# A helical minibinder against a *Parasutterella* tetratricopeptide repeat protein

The surface covered by the binder belonged to a tetratricopeptide repeat protein from *Parasutterella*, possibly a single domain of it. It ran across a series of helices and their neighbouring loops, with aromatic, aliphatic and polar side chains lying close together. The binder was a helical miniprotein of 76 residues.

Target sequence: MRKSFFFSALILLAATGTHAQDVNTQSCKKGNGQACYLAAIEMHKAKNFGRASELAQKACDLNYAQGCFYLGFNNQNGSKYSQCNVFYKKACDLNLGVGCLALANNVRLGIGVNPSLQAAMPFYQKACELGEPLGCSHVKNPGFEGHMGYLSGGKSEISKH

Starting binder: MSKAEKEINKQAIKMLKKLAKEKGVPVSKEDEKNFAYAVRAMGIGDGLDIDSIDDFIEDLAKSYLKDLKKYLKKQK

Predicted structure:
């Protein structure tokens, strides 16, 4: 009798099994920023980019820094450069070191803003403090051309490291 | 880095190089490092579903190469 009830309960649990996407969406509705971000990744994988952006925005609004970084990266891919830097700035303010690094690189290279190594340096410094080695490299060698150091002559500038 | 982080880095670099070859976009070792850092930032948060990350890495690589191609075009 108990085994028969247990089989029925087990079958119902298996039949009502949730996809990872459904679990994350439910937790997201309860205000879990990480779950919102994970749901955004699943929508991105499914090529539902509009829904992915909505969920990443929720993650970012809930102060889950990876959601902000996702929006920055996707806005940069969509050529919305000033918007991407707003999101990278928030990711950096939330102490995500790669958000600081991305913002610093864009400021140095003039992506979405006028180029300024001087304006980029505080963001490189923060990235370094947050444990990003490339941030520290730019602080110690302000002329370092990490992302853009692949010109044939740039070899000597990289080796000055 | 953890074992999982090292594997994510390897997969990111492998995907970037594969797509770069297919698209004819030259990538440097610094590009590989920058891209792997970006993927690690996306994939390092607590509770990430590692099984869903591979397709995301591919879309990130397409985006990176699109921006790199634009950059290289401006440089000449």
């Amino acid at each position: 009798m108990r085994k028969s009830f247990f089989f029925s309960a087990l079958i119902l649990l298996a039949a009502t099994g949730t996809h990872a996407q459904d679990v994350n969406t439910q937790s997201c509705k309860k205000g879990n920023g990480q779950a919102c971000y994970l749901a955004a990744i699943e929508m991105h994988k499914a090529k539902n980019f509009g829904r992915a952006s909505e969920l990443a925005q929720k993650a970012c609004d809930l102060n889950y820094a990876q959601g902000c970084f996702y929006l920055g990266f996707n806005n940069q891919n969509g050529s919305k450069y000033s918007q991407c830097n707003v999101f990278y700035k928030k990711a950096c303010d939330l102490n995500l070191g790669v958000g600081c690094l991305a913002l610093a690189n864009n400021v140095r290279l003039g992506i979405g803003v006028n180029p300024s190594l001087q304006a980029a340096m505080p963001f490189y410094q923060k990235a370094c403090e947050l444990g990003e080695p490339l941030g520290c490299s730019h602080v110690k060698n302000p002329g370092f051309e990490g992302h853009m150091g692949y010109l044939s002559g740039g070899k000597s500038e990289i080796s000055k490291h | 880095m953890s074992k999982a982080e090292k594997e994510i880095n390897k997969q990111a670099i492998k995907m970037l190089k594969k797509l770069a070859k297919e698209k004819g976009v030259p990538v440097s070792k610094e590009d590989e490092k920058n891209f792997a850092y970006a993927v690690r930032a996306m994939g390092i948060g607590d509770g990430l579903d590692i099984d869903s990350i591979d397709d995301f890495i591919e879309d990130l690589a397409k985006s990176y190469l699109k921006d790199l191609k634009k950059y290289l075009k401006k440089q000449k």

All structures and outcomes below were predicted by a structural model, and none was verified by experiment. Each trial introduced one or two mutations into the incumbent, the best design so far, and was judged against it. Mutations always refer to the binder. The starting design could not be placed on the target with confidence, so its residues had no dependable contacts.

## Trial 1: D59S

Binder Asp59, in helix 3, was shortened to an uncharged serine. The mutation was predicted to be roughly neutral, and the starting design remained the incumbent. The binder's placement was still uncertain, which left the role of the charge open.

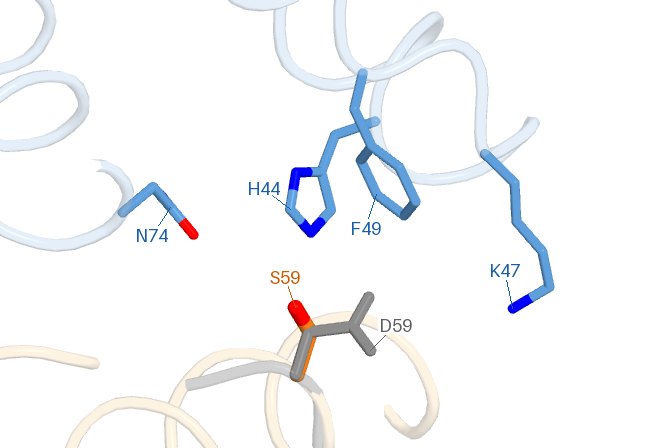
D59S near target His44, Lys47 and Phe49, with the old side chain in gray, the new one in orange and target residues in blue. Each close-up shows one of several predicted models, with close polar atoms joined by dashes; the description keeps to bonds found in a majority of the models.

## Trial 2: L48W/K66N

Leu48, in a binder loop, became tryptophan, and Lys66, in helix 3, became asparagine. Neither had a known partner. The pair ranked lower and was discarded. No dependable pose emerged to show whether the bulky ring or asparagine's poor fit to helices was responsible.

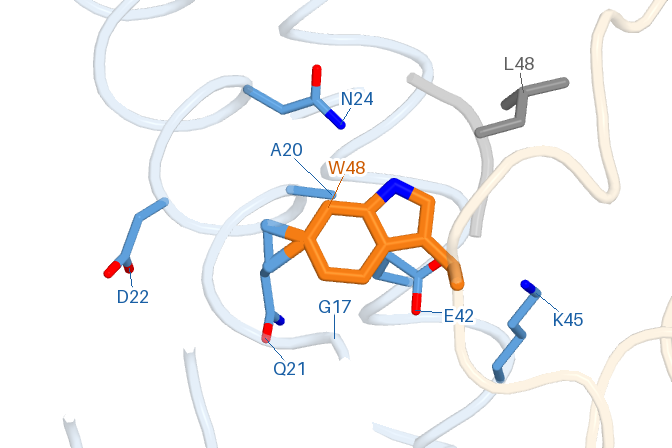
L48W with target Gln21, Glu42 and Lys45, the old binder laid onto the new pose.

## Trial 3: D46E/F56L

Loop residue Asp46 was lengthened to glutamate, while Phe56 in helix 3 gave way to leucine. Their original contacts were unknown. Predicted binding was about the same, and neither was kept. Glu46 hydrogen-bonded to target Gln34, and Leu56 rested against target Ile41 and His44, a reasonable setting for a nonpolar side chain, though these contacts brought no clear gain.

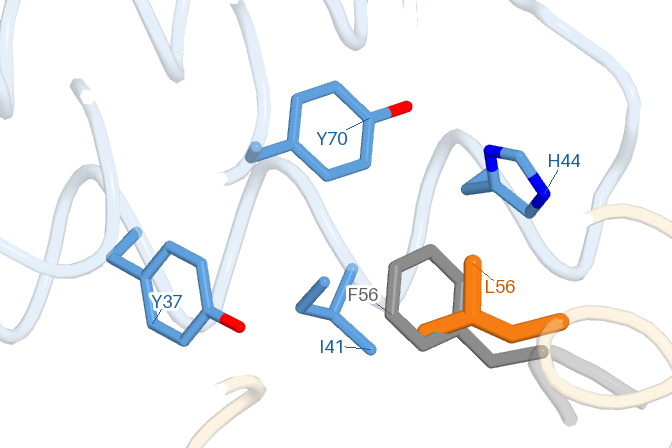
F56L beside target Tyr37, Ile41, His44 and Tyr70.

## Trial 4: S28D/L72N

This trial put aspartate in place of loop residue Ser28 and asparagine in place of Leu72 in helix 3, both without established contacts. The two were predicted to be tolerated, but were not retained. The added polarity left the pose unresolved.

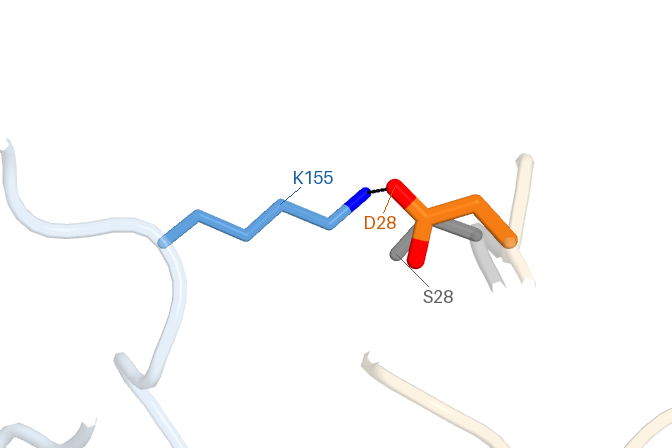
S28D near target Lys155, the old binder laid onto the new pose.

## Trial 5: A41W

Ala41, in binder helix 2 and with no assigned partner, became tryptophan. This was predicted to be deleterious, and alanine stayed. The site may have lacked room for an indole ring, but the pose was too uncertain to confirm it.

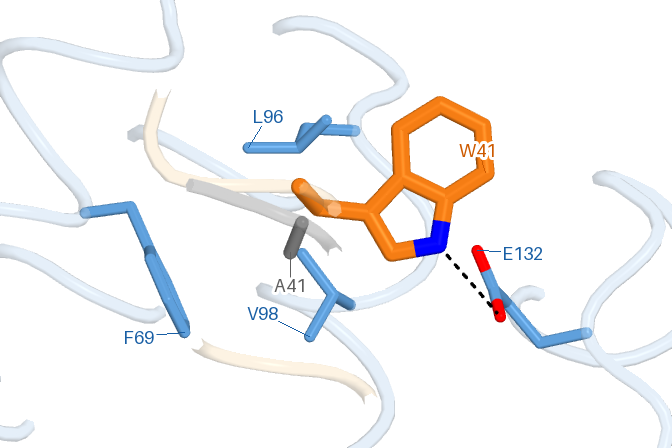
A41W with target Phe69, Leu96, Val98 and Glu132.

## Trial 6: S63D/Y64A

In helix 3, Ser63 gained a charge as aspartate and Tyr64 was cut back to alanine. Neither had been reliably located on the target. The modelled interaction hardly changed, so the incumbent stood. Asp63 lay against target Phe73 and Ala64 against target Leu151. An aromatic ring offers a carboxylate little, which may have limited the value of this arrangement.

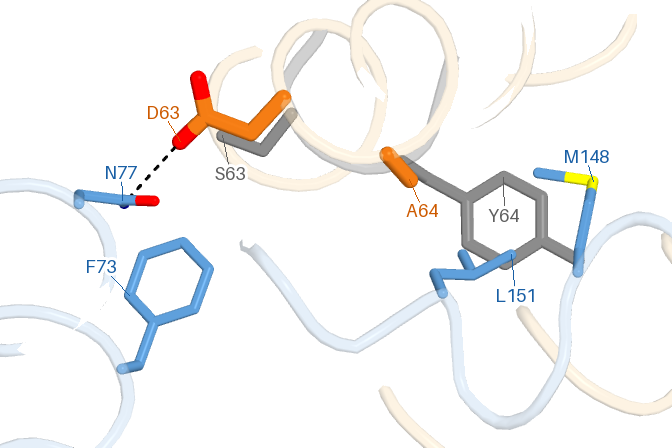
S63D and Y64A with target Phe73, Asn77, Met148 and Leu151, the old binder laid onto the new pose.

## Trial 7: A41Y/D59T

Binder Ala41 became tyrosine and Asp59 became threonine, again without known contacts to lose. Predicted binding was weaker, and the pair was dropped. The pose stayed doubtful. The parallel with A41W suggested that large rings were unwelcome at position 41, although threonine could have contributed.

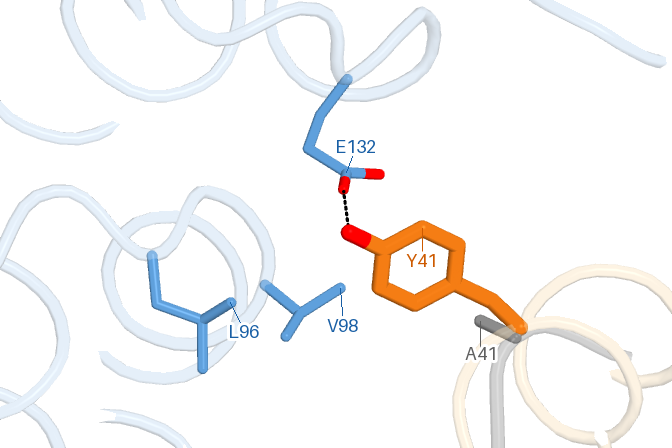
A41Y near target Leu96, Val98 and Glu132, the old binder laid onto the new pose.

## Trial 8: N34S

Asn34 in binder helix 2, whose partners were undetermined, was exchanged for serine. The variant ranked about level with the incumbent and was set aside. Trading one small polar group for another did not settle the binder's position.

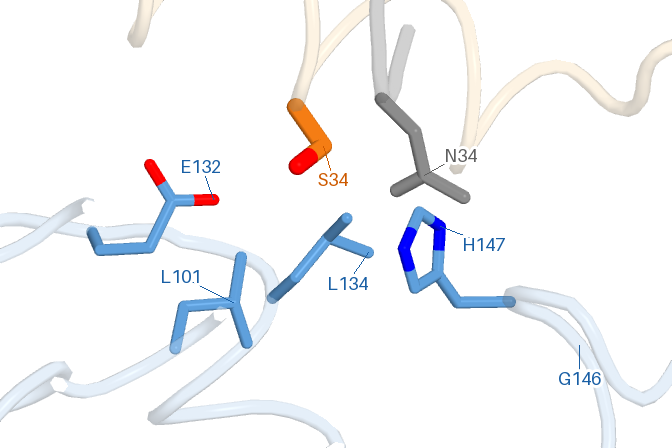
N34S with target Leu101, Glu132, Leu134 and His147.

## Trial 9: F56I/D59I

Isoleucine replaced both Phe56 and Asp59, about a turn apart in binder helix 3 and still without firm contacts. The combination was predicted to be damaging and was rejected. No reliable pose explained this. Leucine at 56 and serine at 59 had been tolerated in earlier variants, so the cost may have come from β-branching, which suits helices less well.

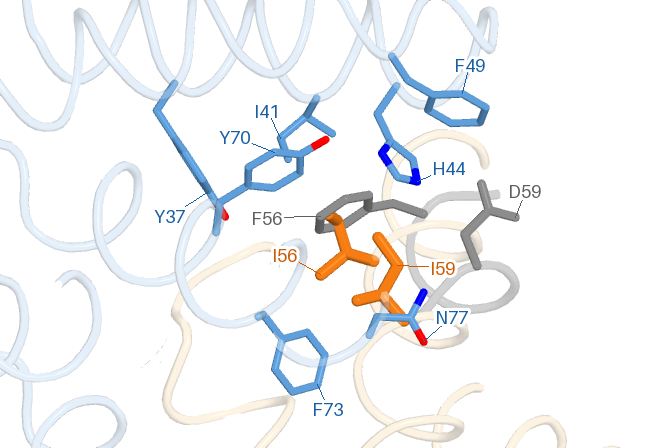
F56I and D59I with target Ile41, His44, Phe49 and Phe73.

## Trial 10: K29E/L48I

Lys29 in helix 2 had its charge reversed, and loop residue Leu48 became its isomer, isoleucine. Neither had a defined partner beforehand. The modelled interaction got stronger, and this design became the incumbent. Ile48 nestled against target Ile41, a natural pairing of aliphatic groups, whereas Glu29 made no lasting contact. That made Ile48 the more obvious explanation, but the two mutations were not separated.

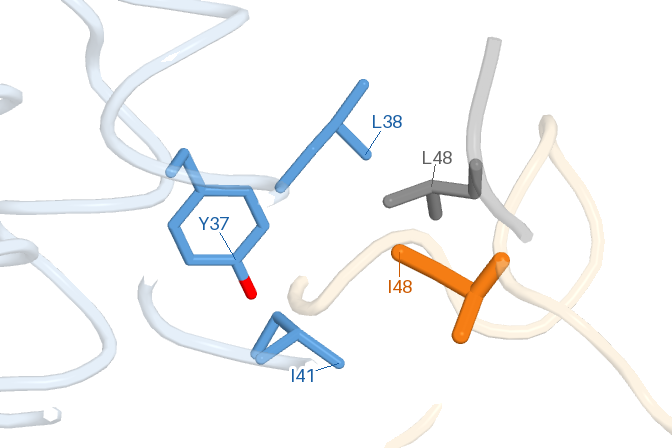
L48I beside target Tyr37, Leu38 and Ile41.

## Trial 11: Y37A

The binder's Tyr37, in helix 2, lay against target Leu101 and Leu134 and was trimmed to alanine. Predicted binding was far stronger, and the mutation was carried forward. Ala37 only grazed target Val98 and Glu132, but binder Glu30 now reached target Leu134. The ring had probably been propping helix 2 away from a better fit, so its hydrophobic contacts were worth less than the space it occupied.

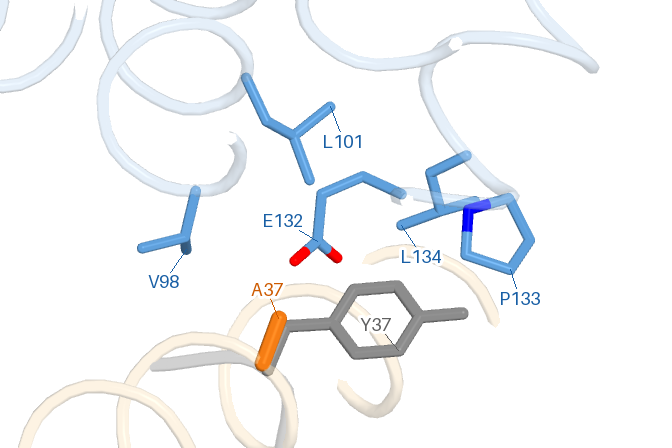
Y37A with target Val98, Leu101, Glu132 and Leu134.

## Trial 12: K33L

Binder Lys33, which leaned on target Leu134 from helix 2, became leucine. The exchange was predicted to be about neutral and was not adopted. Leu33 touched the same residue, and binder Phe35 picked up target Phe73. Lysine's hydrocarbon stem apparently already supplied the nonpolar surface needed here.

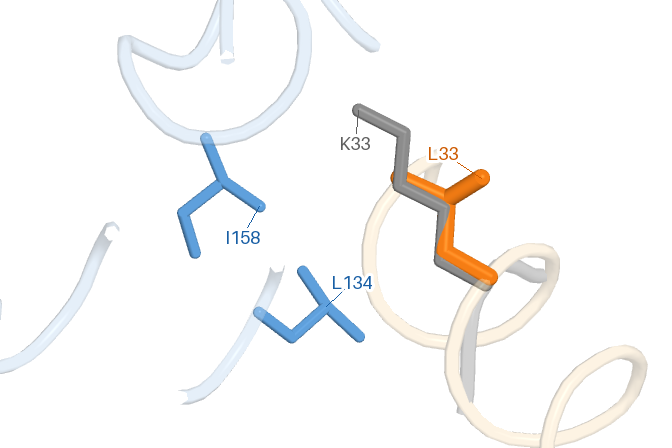
K33L next to target Leu134 and Ile158.

## Trial 13: S28R

Arginine replaced binder Ser28, a loop residue lying against target His147. The ranking barely moved, and serine stayed. Arg28 merely brushed target Leu151 and Gly153. With no acidic partner there, the longer, charged side chain seemed to have little to add.

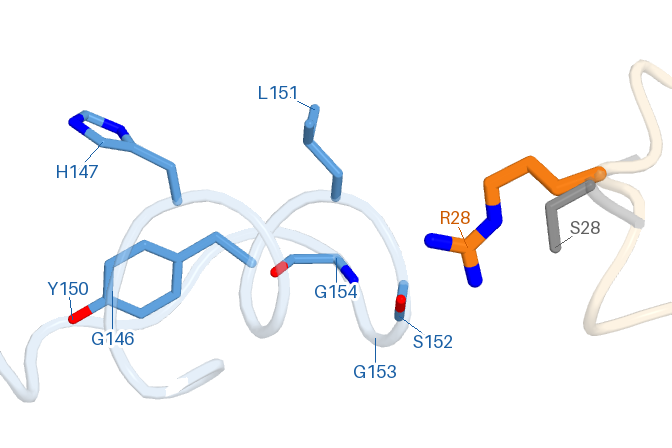
S28R with target His147, Leu151 and Gly153.

## Trial 14: A38G

Ala38 in binder helix 2 sat against target Phe69 and Phe73, and glycine removed its methyl group. This was predicted to be tolerated, without displacing the incumbent. Gly38 only skimmed those rings and target Val98, and the pose shifted. Binder Phe35 gained target Phe73, and binder Asp67 moved from target Asn77 to Tyr81. Binder Glu30 and Ser63 lost target Leu134 and Asn77, respectively. Gains and losses may have cancelled.

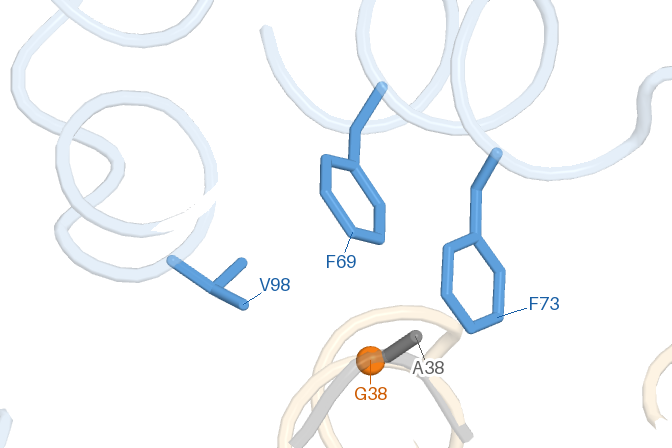
A38G facing target Phe69, Phe73 and Val98.

## Trial 15: M42F

Binder Met42, in helix 2, fitted against target Phe69, Tyr70 and Phe73 and made a backbone hydrogen bond to target Tyr37. It was changed to phenylalanine. The modelled interaction got weaker, so methionine was retained. Phe42 kept all these partners, although binder Asp67 lost target Asn77. The contacts explained little, but a flexible thioether may have conformed to the aromatic cluster better than a rigid ring.

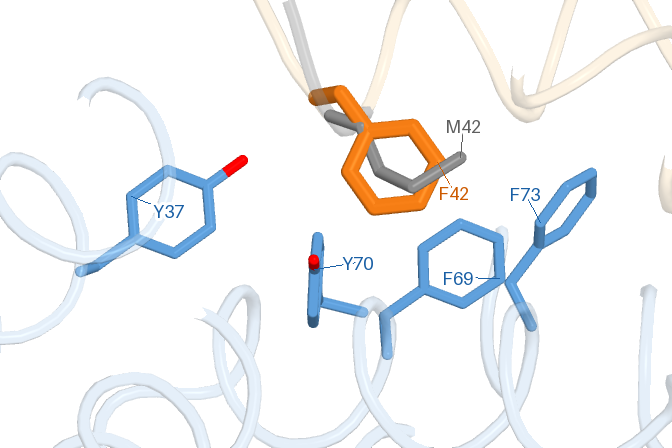
M42F among target Tyr37, Phe69, Tyr70 and Phe73.

## Trial 16: G47E

Binder Gly47, a loop residue in glancing contact with target Leu38, became glutamate. Predicted binding was essentially unchanged, and the incumbent held. Glu47 found no stable partner and was probably exposed to solvent. Binder Asp67 again lost target Asn77, so that loss alone was unlikely to explain the M42F result.

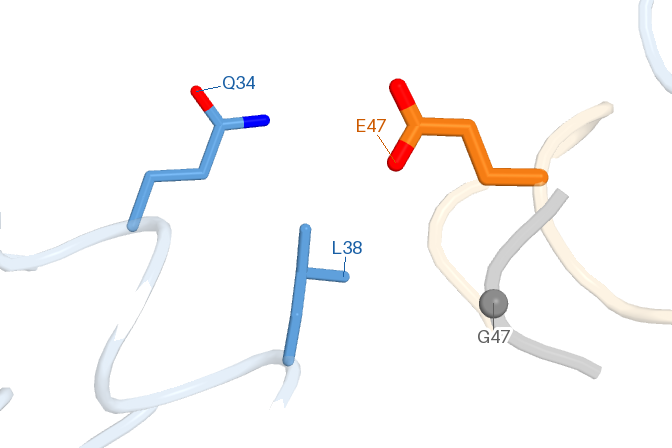
G47E near target Gln34 and Leu38.

## Trial 17: E29L/G45P

Glu29 in helix 2 became leucine, and loop residue Gly45 became proline. Neither had touched the target consistently. The pair was predicted to be advantageous and gave a new incumbent. Leu29 still had no steady partner, but Pro45 settled against target Tyr37. The pose shifted, bringing binder Phe35 onto target Phe73. Binder Ser63 and Asp67 left target Asn77, and binder Lys70 lost a hydrogen bond to target Ser79.

Proline pairs well with aromatic rings and can stiffen a loop. Either effect could have helped, though the gain belonged to the two mutations together.

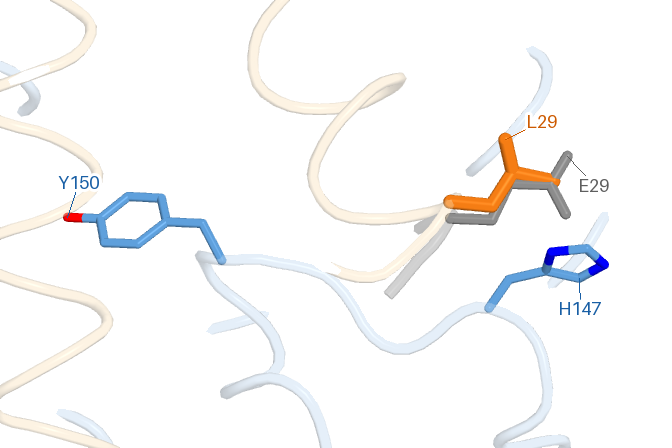
E29L with target His147 and Tyr150.

## Trial 18: L29E/Q75R

Binder Leu29 reverted to glutamate, and Gln75, near the end of helix 3, became arginine. Both had lacked persistent target contacts. The variant ranked about the same and was not kept. Glu29 remained unengaged, while Arg75 lay against target Tyr150, a plausible partner for a guanidinium group. The result hinted that Pro45 had mattered more than Leu29, unless Arg75 was masking a loss.

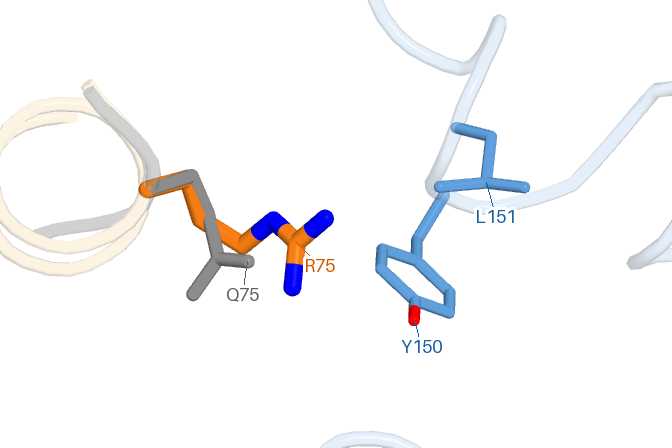
Q75R beside target Tyr150 and Leu151.

## The resulting design

The overall best was the design from trial 17, which differed from the start by K29L/Y37A/G45P/L48I. It ranked far higher than the starting design, and its interface was modelled with confidence.

Final binder: MSKAEKEINKQAIKMLKKLAKEKGVPVSLEDEKNFAAAVRAMGIPDGIDIDSIDDFIEDLAKSYLKDLKKYLKKQK

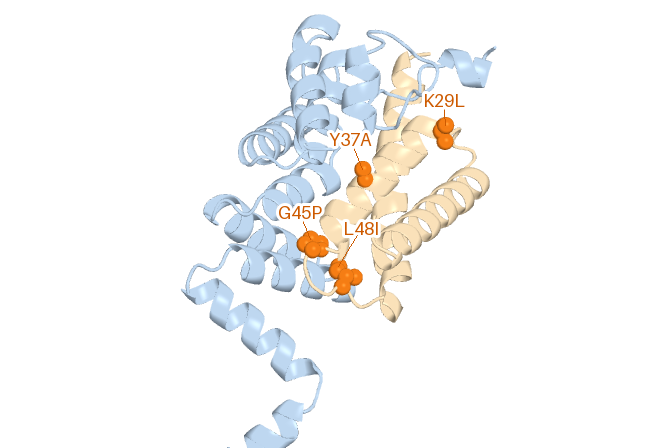
The final complex, with the target in pale blue, the binder in pale orange and the side chains that differ from the start as orange spheres.

## What this target wants from a binder

The predictions favored a nonpolar centre built on target Phe69, Tyr70 and Phe73. Binder Met42 touched all three and ranked above phenylalanine in that position. Ala38 met both phenylalanines, and Phe35, Leu60 and Tyr64 also gathered around target Phe73.

Along helix 2, they favored small side chains. Alanine at binder position 37 gave the largest predicted gain, and Ala41, against target Val98, was preferred to tryptophan. Position 33 could meet target Leu134 with either lysine or leucine.

Beside the centre, the favored design placed compact nonpolar loop residues, with Pro45 on target Tyr37 and Ile48 on target Ile41, though each arrived with a second mutation. Binder Phe56 covered target Ile41 and His44. Further along helix 3, Tyr64 packed against target Tyr150 and hydrogen-bonded to its backbone, Leu68 met target Gly153, and Tyr71 covered target Leu109 and Ile111.

At the margins, the model paired binder acids with target bases. Binder Glu30 formed a salt bridge with Arg108, hydrogen-bonded to His138 and the backbone of Met148, and lay against Leu134 and His147. Binder Asp55 and Asp59 paired with target Lys47, and Ser52 hydrogen-bonded to target Lys45. These polar contacts were not tested individually in the settled pose.

The predictions argued against aromatic bulk at binder positions 37, 41 and 42 and, less certainly, against tryptophan at 48 or paired isoleucines at 56 and 59. New charges at 28 and 47 offered no clear benefit. Overall, they favored side chains that let helix 2 sit closely on the target over larger ones that merely offered more hydrophobic surface.